The starting design was an antibody Fv, modelled with loops from both its heavy chain (HC) and light chain (LC) lying across the helices and connecting loops of a bacterial MerR HTH family regulatory protein.

The starting sequences were: VH: QVKLVESGGGVVQPGRSLRLSCEASGFTFRRSKMHWVRQAPGKGLEWVAVILVFGGEKYYADSVKGRFTISRDNSKNTVFMQMDSLRAEDTAVYYCHRIKNKRDSADDYWGQGTLVTVSS VL: DIQMTQSPSTLSASVGDRVTITCRASQSINKFLAWYQQKAGKAPKLLIYKASNLYSGVPSRFSGSGSETDFTLTISSLQPDDVATYYCQQNYNKPQTFGQGTKVEIK

The target sequence was: MQAELYELTEVAQQLGVSPEVVKRFIRMGLVFPAQKHNYKFTRYGVRRLQMILDLYEKSYPMERIEAILNH

The predicted pose of the binder on its target:
């Protein structure tokens, strides 16, 4: 039984992006998975990923995106 | 009231080109990946292409790679497929398809399709 | 590419019968499998997503089960409205391949 974690493939499908985009955001320190070694995410992590995508679409630089999300 | 409307199908000779369009409404188009799925007469469904939300990432079935190009214009809520070097085996109804899977729900919408006939 | 194999290709049954359609993936796709219904001359409609989740508005006589490589669509009591062709599709990897389809008919 899974403890309400999202797998990487599921997250990528829900957000409409490739798994590599999700991994890129992890490497950039914008989001932290609940289980780093297998890329498992909470619902909060998925919503944070969506917020990153929304801000990037508006051409916010990554430094500002990090500041917005962590405030 | 989600709506997907394909256009641009027709009858063409092998080696020629066509451009399909799919106009979308009723959802946040810029946040949606978009698919093309085709069905040859009397045959099954074949997934053809997808265009993703971020960075313009695109993926194709091997059968169309190098000949077909998917694209989108978010300001017009439209997805396109440029079909070059058409072959007889590309004859099919082409569907525009939106599918979004969430943990406990999904959104599934299809256009009515546009027929492409490639014959001598 | 992941191959999806459906069985049977054609199925003929009586109203009220329990109908089972199987779909086998050539490699593990976890639970990332959808079932579609297509009636003649119409676009497909989603029935089941993520192997076992019933799509909104789909009658409860439809159910899905399975994981990894072996999946089943069940119609508990076949109705005349269920005459259609059924497709599985994996959405684990690209290309997101379909099975070849199963045509369901009433005797």
């Amino acid at each position: 039984m899974q403890a309400e974690l999202y797998e990487l493939t599921e997250v990528a499908q829900q957000l409409g992006v490739s798994p590599e985009v999700v991994k890129r955001f992890i490497r950039m320190g914008l989001v932290f998975p609940a289980q780093k070694h297998n890329y498992k995410f909470t619902r909060y992590g998925v919503r944070r990923l969506q917020m990153i995508l929304d801000l990037y679409e508006k051409s916010y630089p990554m430094e500002r995106i990090e500041a917005i999300l962590n405030h | 009231q989600v709506k997907l409307v394909e256009s641009g199908g027709g009858v063409v000779q092998p080696g020629r080109s066509l451009r399909l369009s799919c106009e979308a409404s009723g959802f946040t188009f810029r946040r949606s990946k978009m698919h093309w799925v085709r069905q040859a007469p009397g045959k099954g469904l074949e997934w053809v292409a997808v265009i993703l939300v971020f960075g313009g990432e695109k993926y194709y079935a091997d059968s169309v790679k190098g000949r077909f190009t998917i694209s989108r214009d978010n300001s017009k809520n439209t997805v396109f497929m440029q079909m070059d070097s058409l072959r007889a085996e590309d004859t099919a109804v082409y569907y525009c398809h939106r599918i979004k899977n969430k943990r406990d729900s999904a959104d599934d919408y299809w256009g009515q399709g546009t027929l492409v006939t490639v014959s001598s | 590419d992941i191959q999806m194999t459906q069985s049977p290709s054609t199925l003929s049954a009586s109203v009220g019968d329990r109908v089972t359609i199987t779909c086998r993936a050539s490699q593990s796709i976890n639970k990332f499998l959808a079932w579609y219904q297509q009636k003649a001359g119409k676009a497909p409609k989603l029935l089941i997503y993520k192997a076992s989740n019933l799509y909104s508005g789909v009658p409860s006589r439809f159910s899905g089960s399975g994981s990894e490589t072996d999946f089943t669509l069940t119609i508990s009591s076949l109705q005349p409205d269920d005459v259609a062709t059924y497709y599985c599709q994996q959405n684990y990897n690209k290309p997101q391949t379909f099975g070849q389809g199963t045509k369901v008919e009433i005797k």

All structures and outcomes were computed rather than measured, with each effect judged by comparing predicted interfaces. Numbering ran sequentially along each chain. Antibody residues are marked HC or LC, and all others belong to the target.

The second HC loop hugged target G16 to S18, with HC V53 making a backbone hydrogen bond to G16 and HC F54 nestled among V17, V21, F25, L53 and Y56. Around this patch, basic side chains met acidic ones: HC R30 paired with target E57, HC R31 with D54, and both HC R103 and LC K50 with E10.

The first variant carried HC G55E, at a glycine with no persistent target contact. The edit was predicted to be advantageous, and this variant became the incumbent, the best design so far and the parent of the next variant. The glutamate found no lasting partner either. Elsewhere, HC E57 engaged target S18 more closely, while HC K33 lost G16 and HC F54 lost F25, so any benefit was probably indirect.

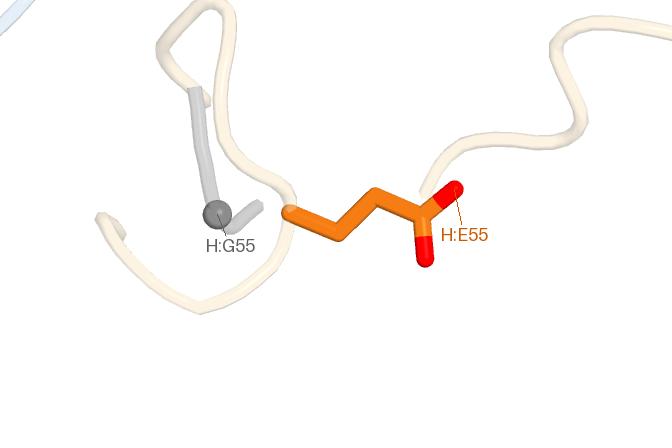
HC G55E is shown with no target residue near enough to draw, in the close-up scheme of gray for old side chains, orange for new and blue for the target. In every panel, a dashed line is a polar contact in that particular model; the description keeps to bonds found in a majority of the models.

Next came HC R103S with LC N91S. The arginine had formed salt bridges with target E4 and E10, hydrogen-bonded to the L5 backbone and leaned on Y6; the asparagine's backbone had bonded to Q13. The calculation disfavored the pair. No reliable pose emerged, but serine plausibly lacked the reach and charge to replace that arginine.

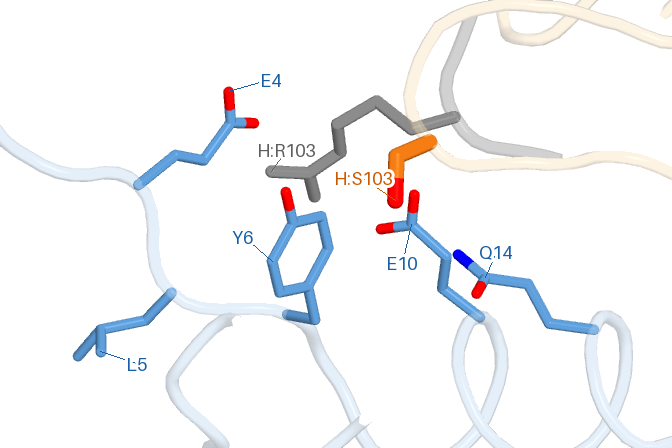
HC R103S is shown with target E4, L5, Y6, E10 and Q14.

The third variant combined HC F54Y, E57L and K102Y with LC N91L. In that order, the old residues had filled the hydrophobic patch, hydrogen-bonded to target S18, grazed Q14 and bonded through the backbone to Q13. This set was predicted to be severely damaging, and the antibody could not be placed with confidence. Burying a hydroxyl or losing the S18 bonds could each have contributed.

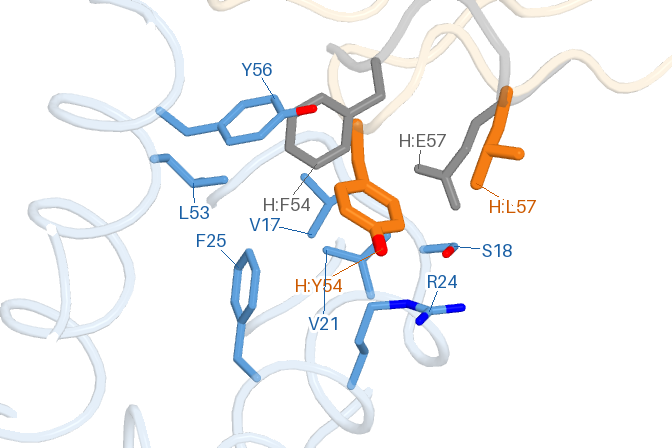
HC F54Y and E57L are laid onto the earlier pose, near target S18, V21, F25 and Y56.

Another variant brought together HC R30L, E57D, Y59F and N101K. The arginine had paired with target E57 and the glutamate with S18, while the tyrosine skimmed S18 and the asparagine Q13 and Q14. It was strongly disfavored by the calculation. Its pose was uncertain, leaving the removed salt bridge and aspartate's shorter reach as possible causes.

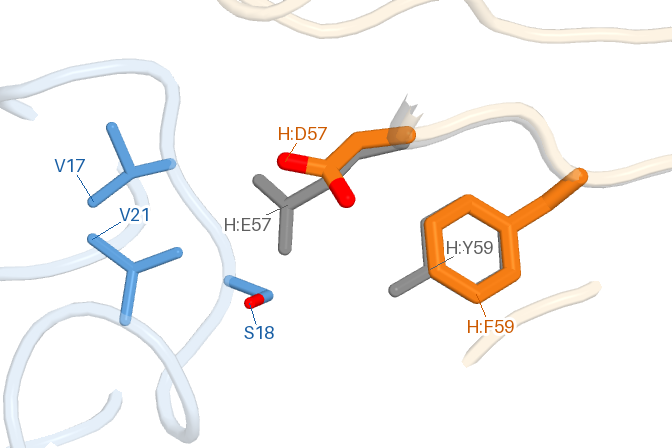
HC E57D and Y59F are laid onto the earlier pose, beside target V17, S18 and V21.

LC N30R and F32Y changed an asparagine that had hydrogen-bonded to target E7 and a ring that had rested on T9, E10 and Q13. Predicted to be beneficial, both edits entered the incumbent. The arginine formed a salt bridge with E7, while the tyrosine hydrogen-bonded to E7 and the E10 backbone and lay against E7, T9 and Q13. Fuller engagement of this acidic stretch probably explained their joint gain.

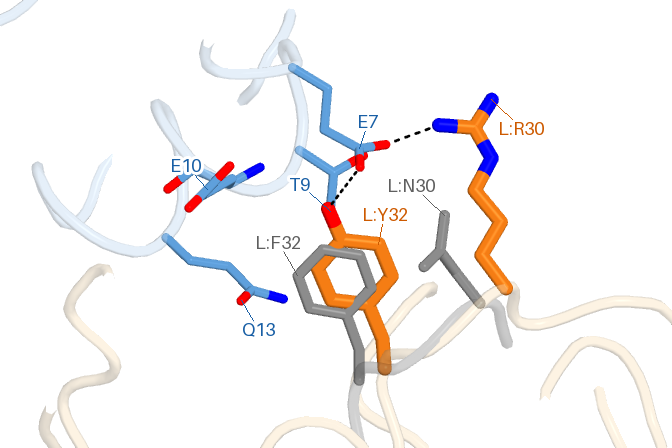
LC F32Y and N30R appear with target E7, T9, E10 and Q13.

HC K102L replaced a lysine that had only brushed target Q14. The edit was predicted to be neutral, and the incumbent stayed. Leucine settled against Q14, but that contact apparently added little.

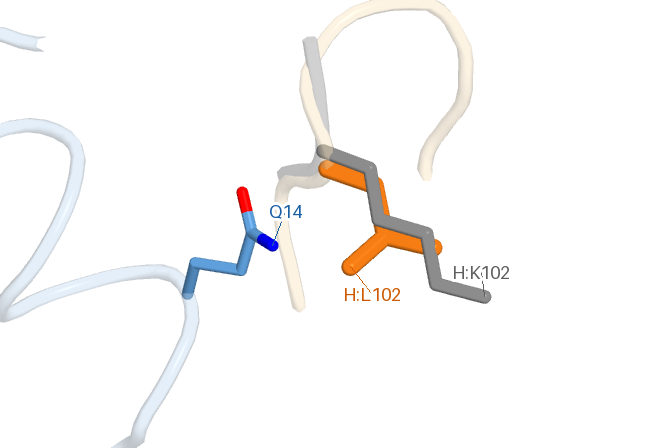
HC K102L appears beside target Q14.

The seventh variant paired HC E57V, at the glutamate bonded to target S18, with LC Y92H, at a tyrosine resting on T9. The predicted effect was highly deleterious, and no dependable pose resulted. Valine's side chain cannot hydrogen-bond, which offered one explanation. Three variants replacing HC E57 had now fared very poorly, though each contained other edits.

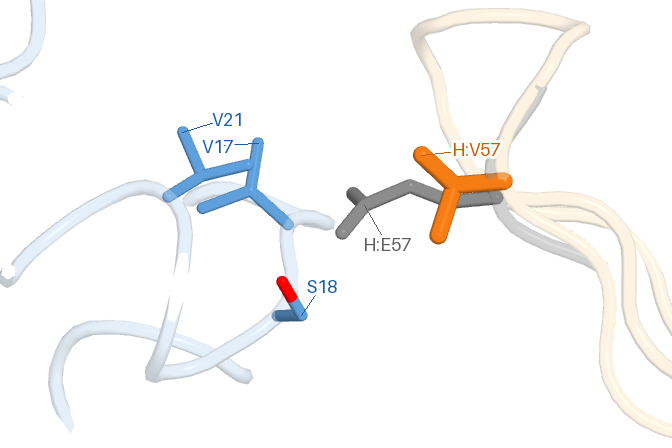
HC E57V is laid onto the earlier pose, near target V17, S18 and V21.

Then came HC R30S and D107E with LC Q96D. Of the old residues, only the arginine had held a steady contact, lying against target E57 in a salt bridge. The calculation favored this variant, making it the incumbent. Serine kept a hydrogen bond to target E57, and neither new acid engaged the target steadily. HC E55 gained a salt bridge with R24, HC F54 exchanged V17 for F25 and M62, and HC E57 lost its bond to the S18 backbone. The gain may have come from this resettling of the second HC loop, though no single edit could be credited.

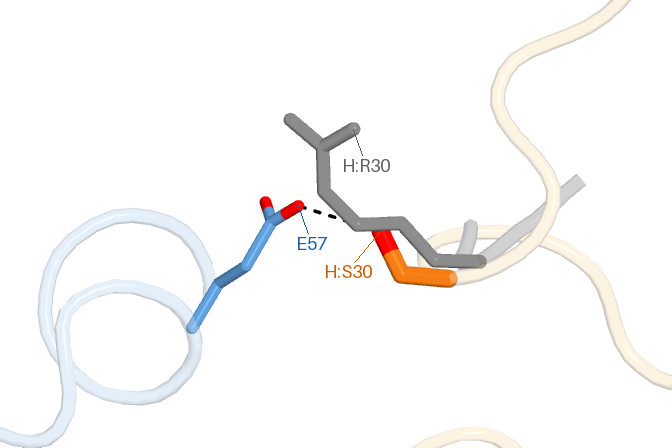
HC R30S is shown with target E57.

HC L52Y and LC Y32L altered a leucine lying on target V17 and S18 and the tyrosine spanning E7, T9, E10 and Q13. Together they were predicted to be very damaging. The new HC tyrosine added contact with G16, but the LC leucine retained only T9. Losing that broad coverage was a likely cost, although the extra bulk at HC 52 could also have mattered.

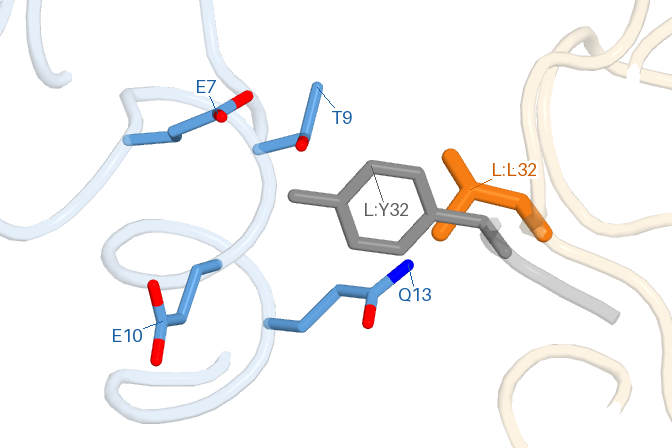
LC Y32L is shown with target E7, T9, E10 and Q13.

HC N101L, on its own, changed an asparagine at the fringe of target Q13 and Q14. It was disfavored by the calculation and set aside. Leucine remained just as peripheral. Farther away, HC E55 lost its links to R24 and Y56 and HC F54 lost M62, although HC E57 regained contacts with S18. Those losses may have mattered, but the local contacts did not explain them.

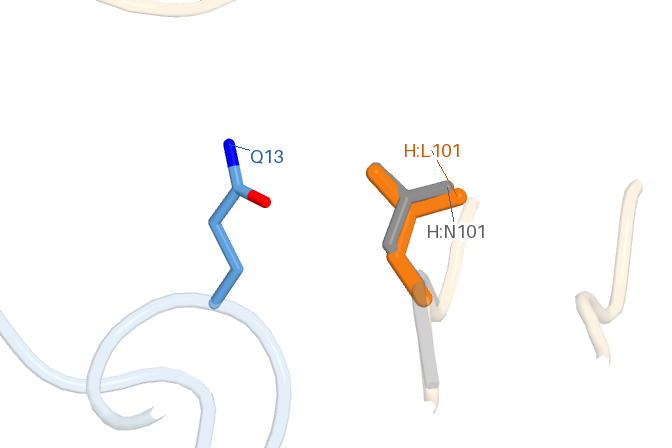
HC N101L appears beside target Q13.

The eleventh variant carried HC R31G and K33R with LC R30Q and Y92N. HC R31 had paired with target D54 and E57, and HC K33 had grazed Q13 and G16; LC R30 had paired with E7, and LC Y92 had touched T9. The calculation heavily disfavored the combination and left its placement unresolved. Removing two arginines that faced acids was a plausible cause.

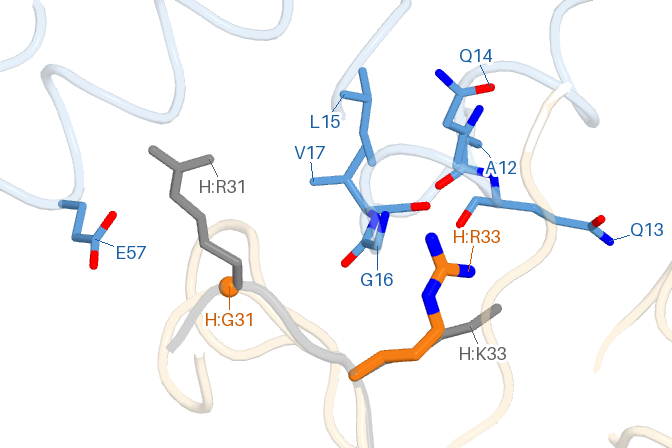
HC R31G and K33R are laid onto the earlier pose, with target A12 through V17 and E57.

HC L52I and F54Y were then combined with LC Y32M. The leucine had contacted target V17 and S18, the phenylalanine V21, F25, Y56 and M62, and the tyrosine the stretch from E7 to Q13. These edits were predicted to be sharply deleterious. Without a trustworthy pose the cause stayed open, but they altered shape or polarity at three packing sites at once.

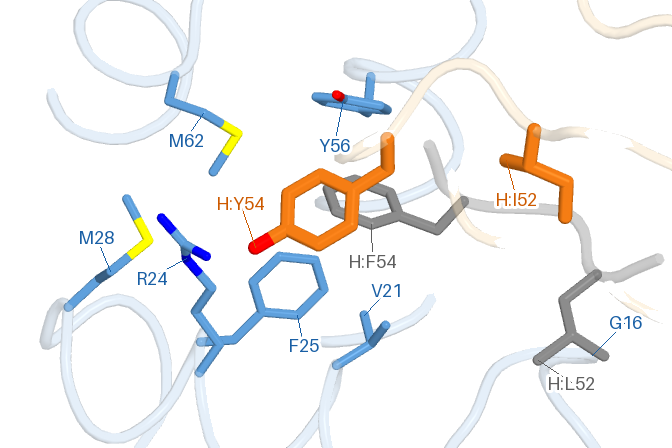
HC F54Y and L52I appear with target G16, V21, F25, Y56 and M62.

The next variant joined HC T28I, N101L and K102L to LC K94S. The three HC residues had made only glancing contact with target E57, Q13 and Q14, and the LC lysine had no regular partner. This combination was predicted to be advantageous and became the incumbent. HC L101 lay against Q13 and HC L102 against Q14, while the other two new residues made no lasting contact. HC R31 gained Q50 and HC L52 gained G16. Meanwhile, HC S30 traded its hydrogen bond for packing against target E57, and the salt bridges from HC R31 to target E57 and LC K50 to E10 disappeared.

Leucines can cover the aliphatic part of glutamine side chains, which may have helped. Yet singly, in earlier incumbents, HC N101L had been disfavored and HC K102L neutral, so the gain apparently depended on their context or on the accompanying edits.

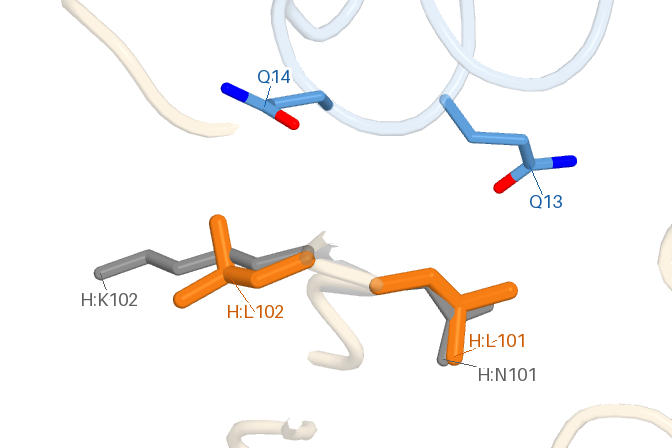
HC N101L and K102L are shown with target Q13 and Q14.

HC S30W, R31Y, F54V and E55R followed. The serine had touched target E57, the arginine Q50 and D54, the phenylalanine V21, F25, L53 and Y56, and the glutamate R24 and Y56. The variant was predicted to be highly damaging, with no convincing pose. Valine probably underfilled the hydrophobic patch, and arginine at HC 55 would have faced the like charge of R24, though neither effect was isolated.

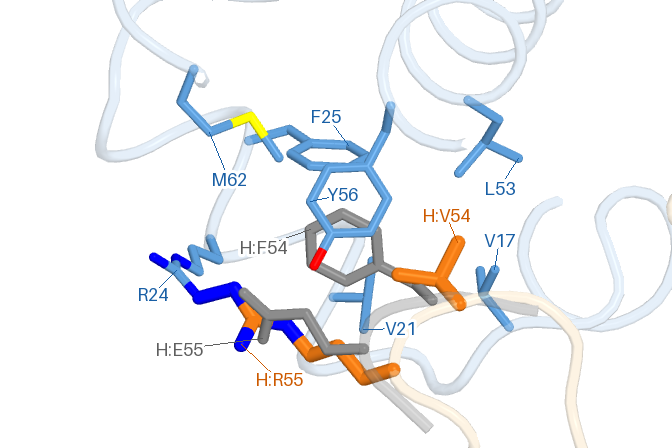
HC F54V and E55R appear with target V21, R24, F25, L53 and Y56.

LC Y32F removed the hydroxyl from a tyrosine that by then hydrogen-bonded to target E7 and rested on T9. The reversion was predicted to be tolerated, with no clear change, and was not retained. Phenylalanine covered T9, E10 and Q13, and LC K50 recovered its salt bridge with E10, perhaps offsetting the lost bond.

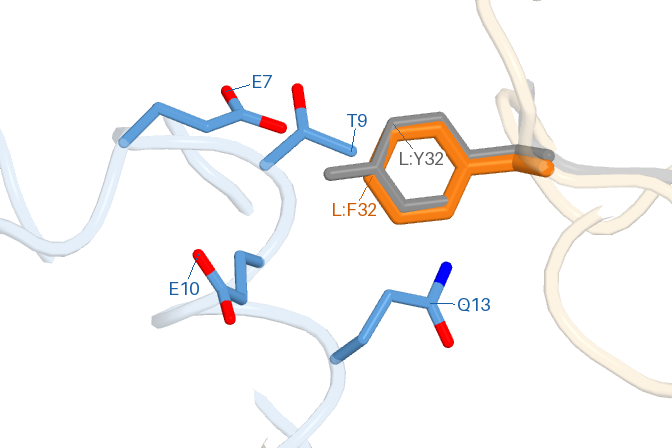
LC Y32F appears with target E7, T9, E10 and Q13.

HC I99L changed an isoleucine that had no sustained target contact. Its predicted effect was neutral, so the incumbent stood. Leucine likewise found no partner, as might be expected of so conservative an edit.

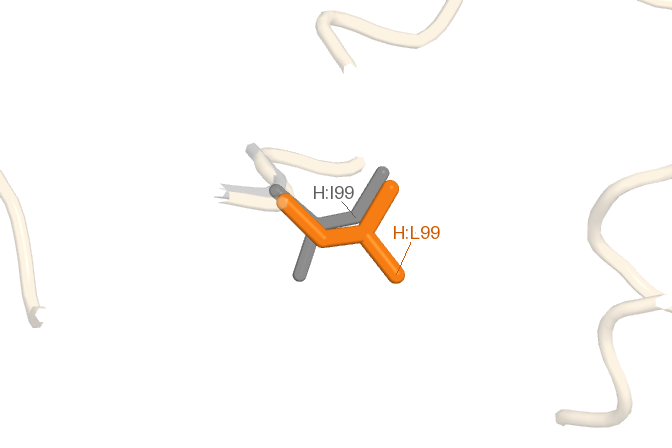
HC I99L is shown with no target residue close enough to draw.

The best design overall was therefore the thirteenth variant, strongly favored by the calculation over the start. It carried HC T28I, R30S, G55E, N101L, K102L and D107E, together with LC N30R, F32Y, K94S and Q96D, and its interface was predicted with confidence.

Its sequences were: VH: QVKLVESGGGVVQPGRSLRLSCEASGFIFSRSKMHWVRQAPGKGLEWVAVILVFEGEKYYADSVKGRFTISRDNSKNTVFMQMDSLRAEDTAVYYCHRIKLLRDSAEDYWGQGTLVTVSS VL: DIQMTQSPSTLSASVGDRVTITCRASQSIRKYLAWYQQKAGKAPKLLIYKASNLYSGVPSRFSGSGSETDFTLTISSLQPDDVATYYCQQNYNSPDTFGQGTKVEIK

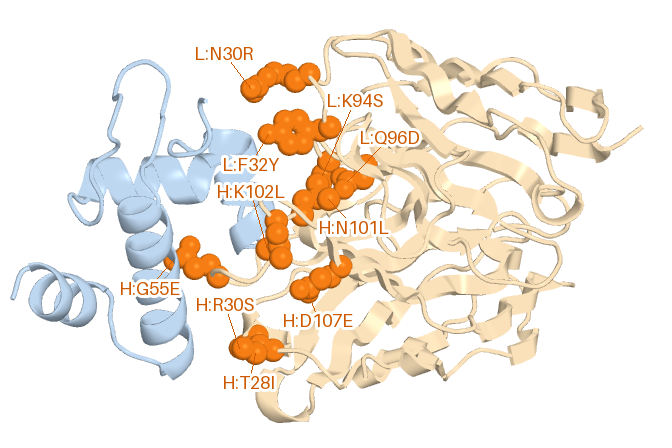
The whole final complex is shown with the target pale blue, the antibody pale orange and side chains that differ from the start as orange spheres.

Against this target, the predictions favored a second HC loop that combined hydrophobic packing with polar anchors. That meant phenylalanine at HC 54 against V21, F25, L53 and Y56, leucine at HC 52 along G16 to S18, the HC V53 backbone bonded to G16, and glutamates at HC 55 and 57 facing R24 and S18. The target's acids were met by arginines, at HC 31 for D54, HC 103 for E10 and LC 30 for E7. Near T9, the favored designs kept tyrosine at LC 92, and either tyrosine or phenylalanine served at LC 32. Serine sufficed at HC 30, while leucines at HC 101 and 102 were favored only within a larger set of edits.

The predictions argued against removing those arginines, shrinking or hydroxylating HC F54, replacing HC L52 or either anchoring glutamate, and giving up the ring at LC 32. Each of these warnings came from variants with several edits, so they applied more firmly to the combinations than to any one position.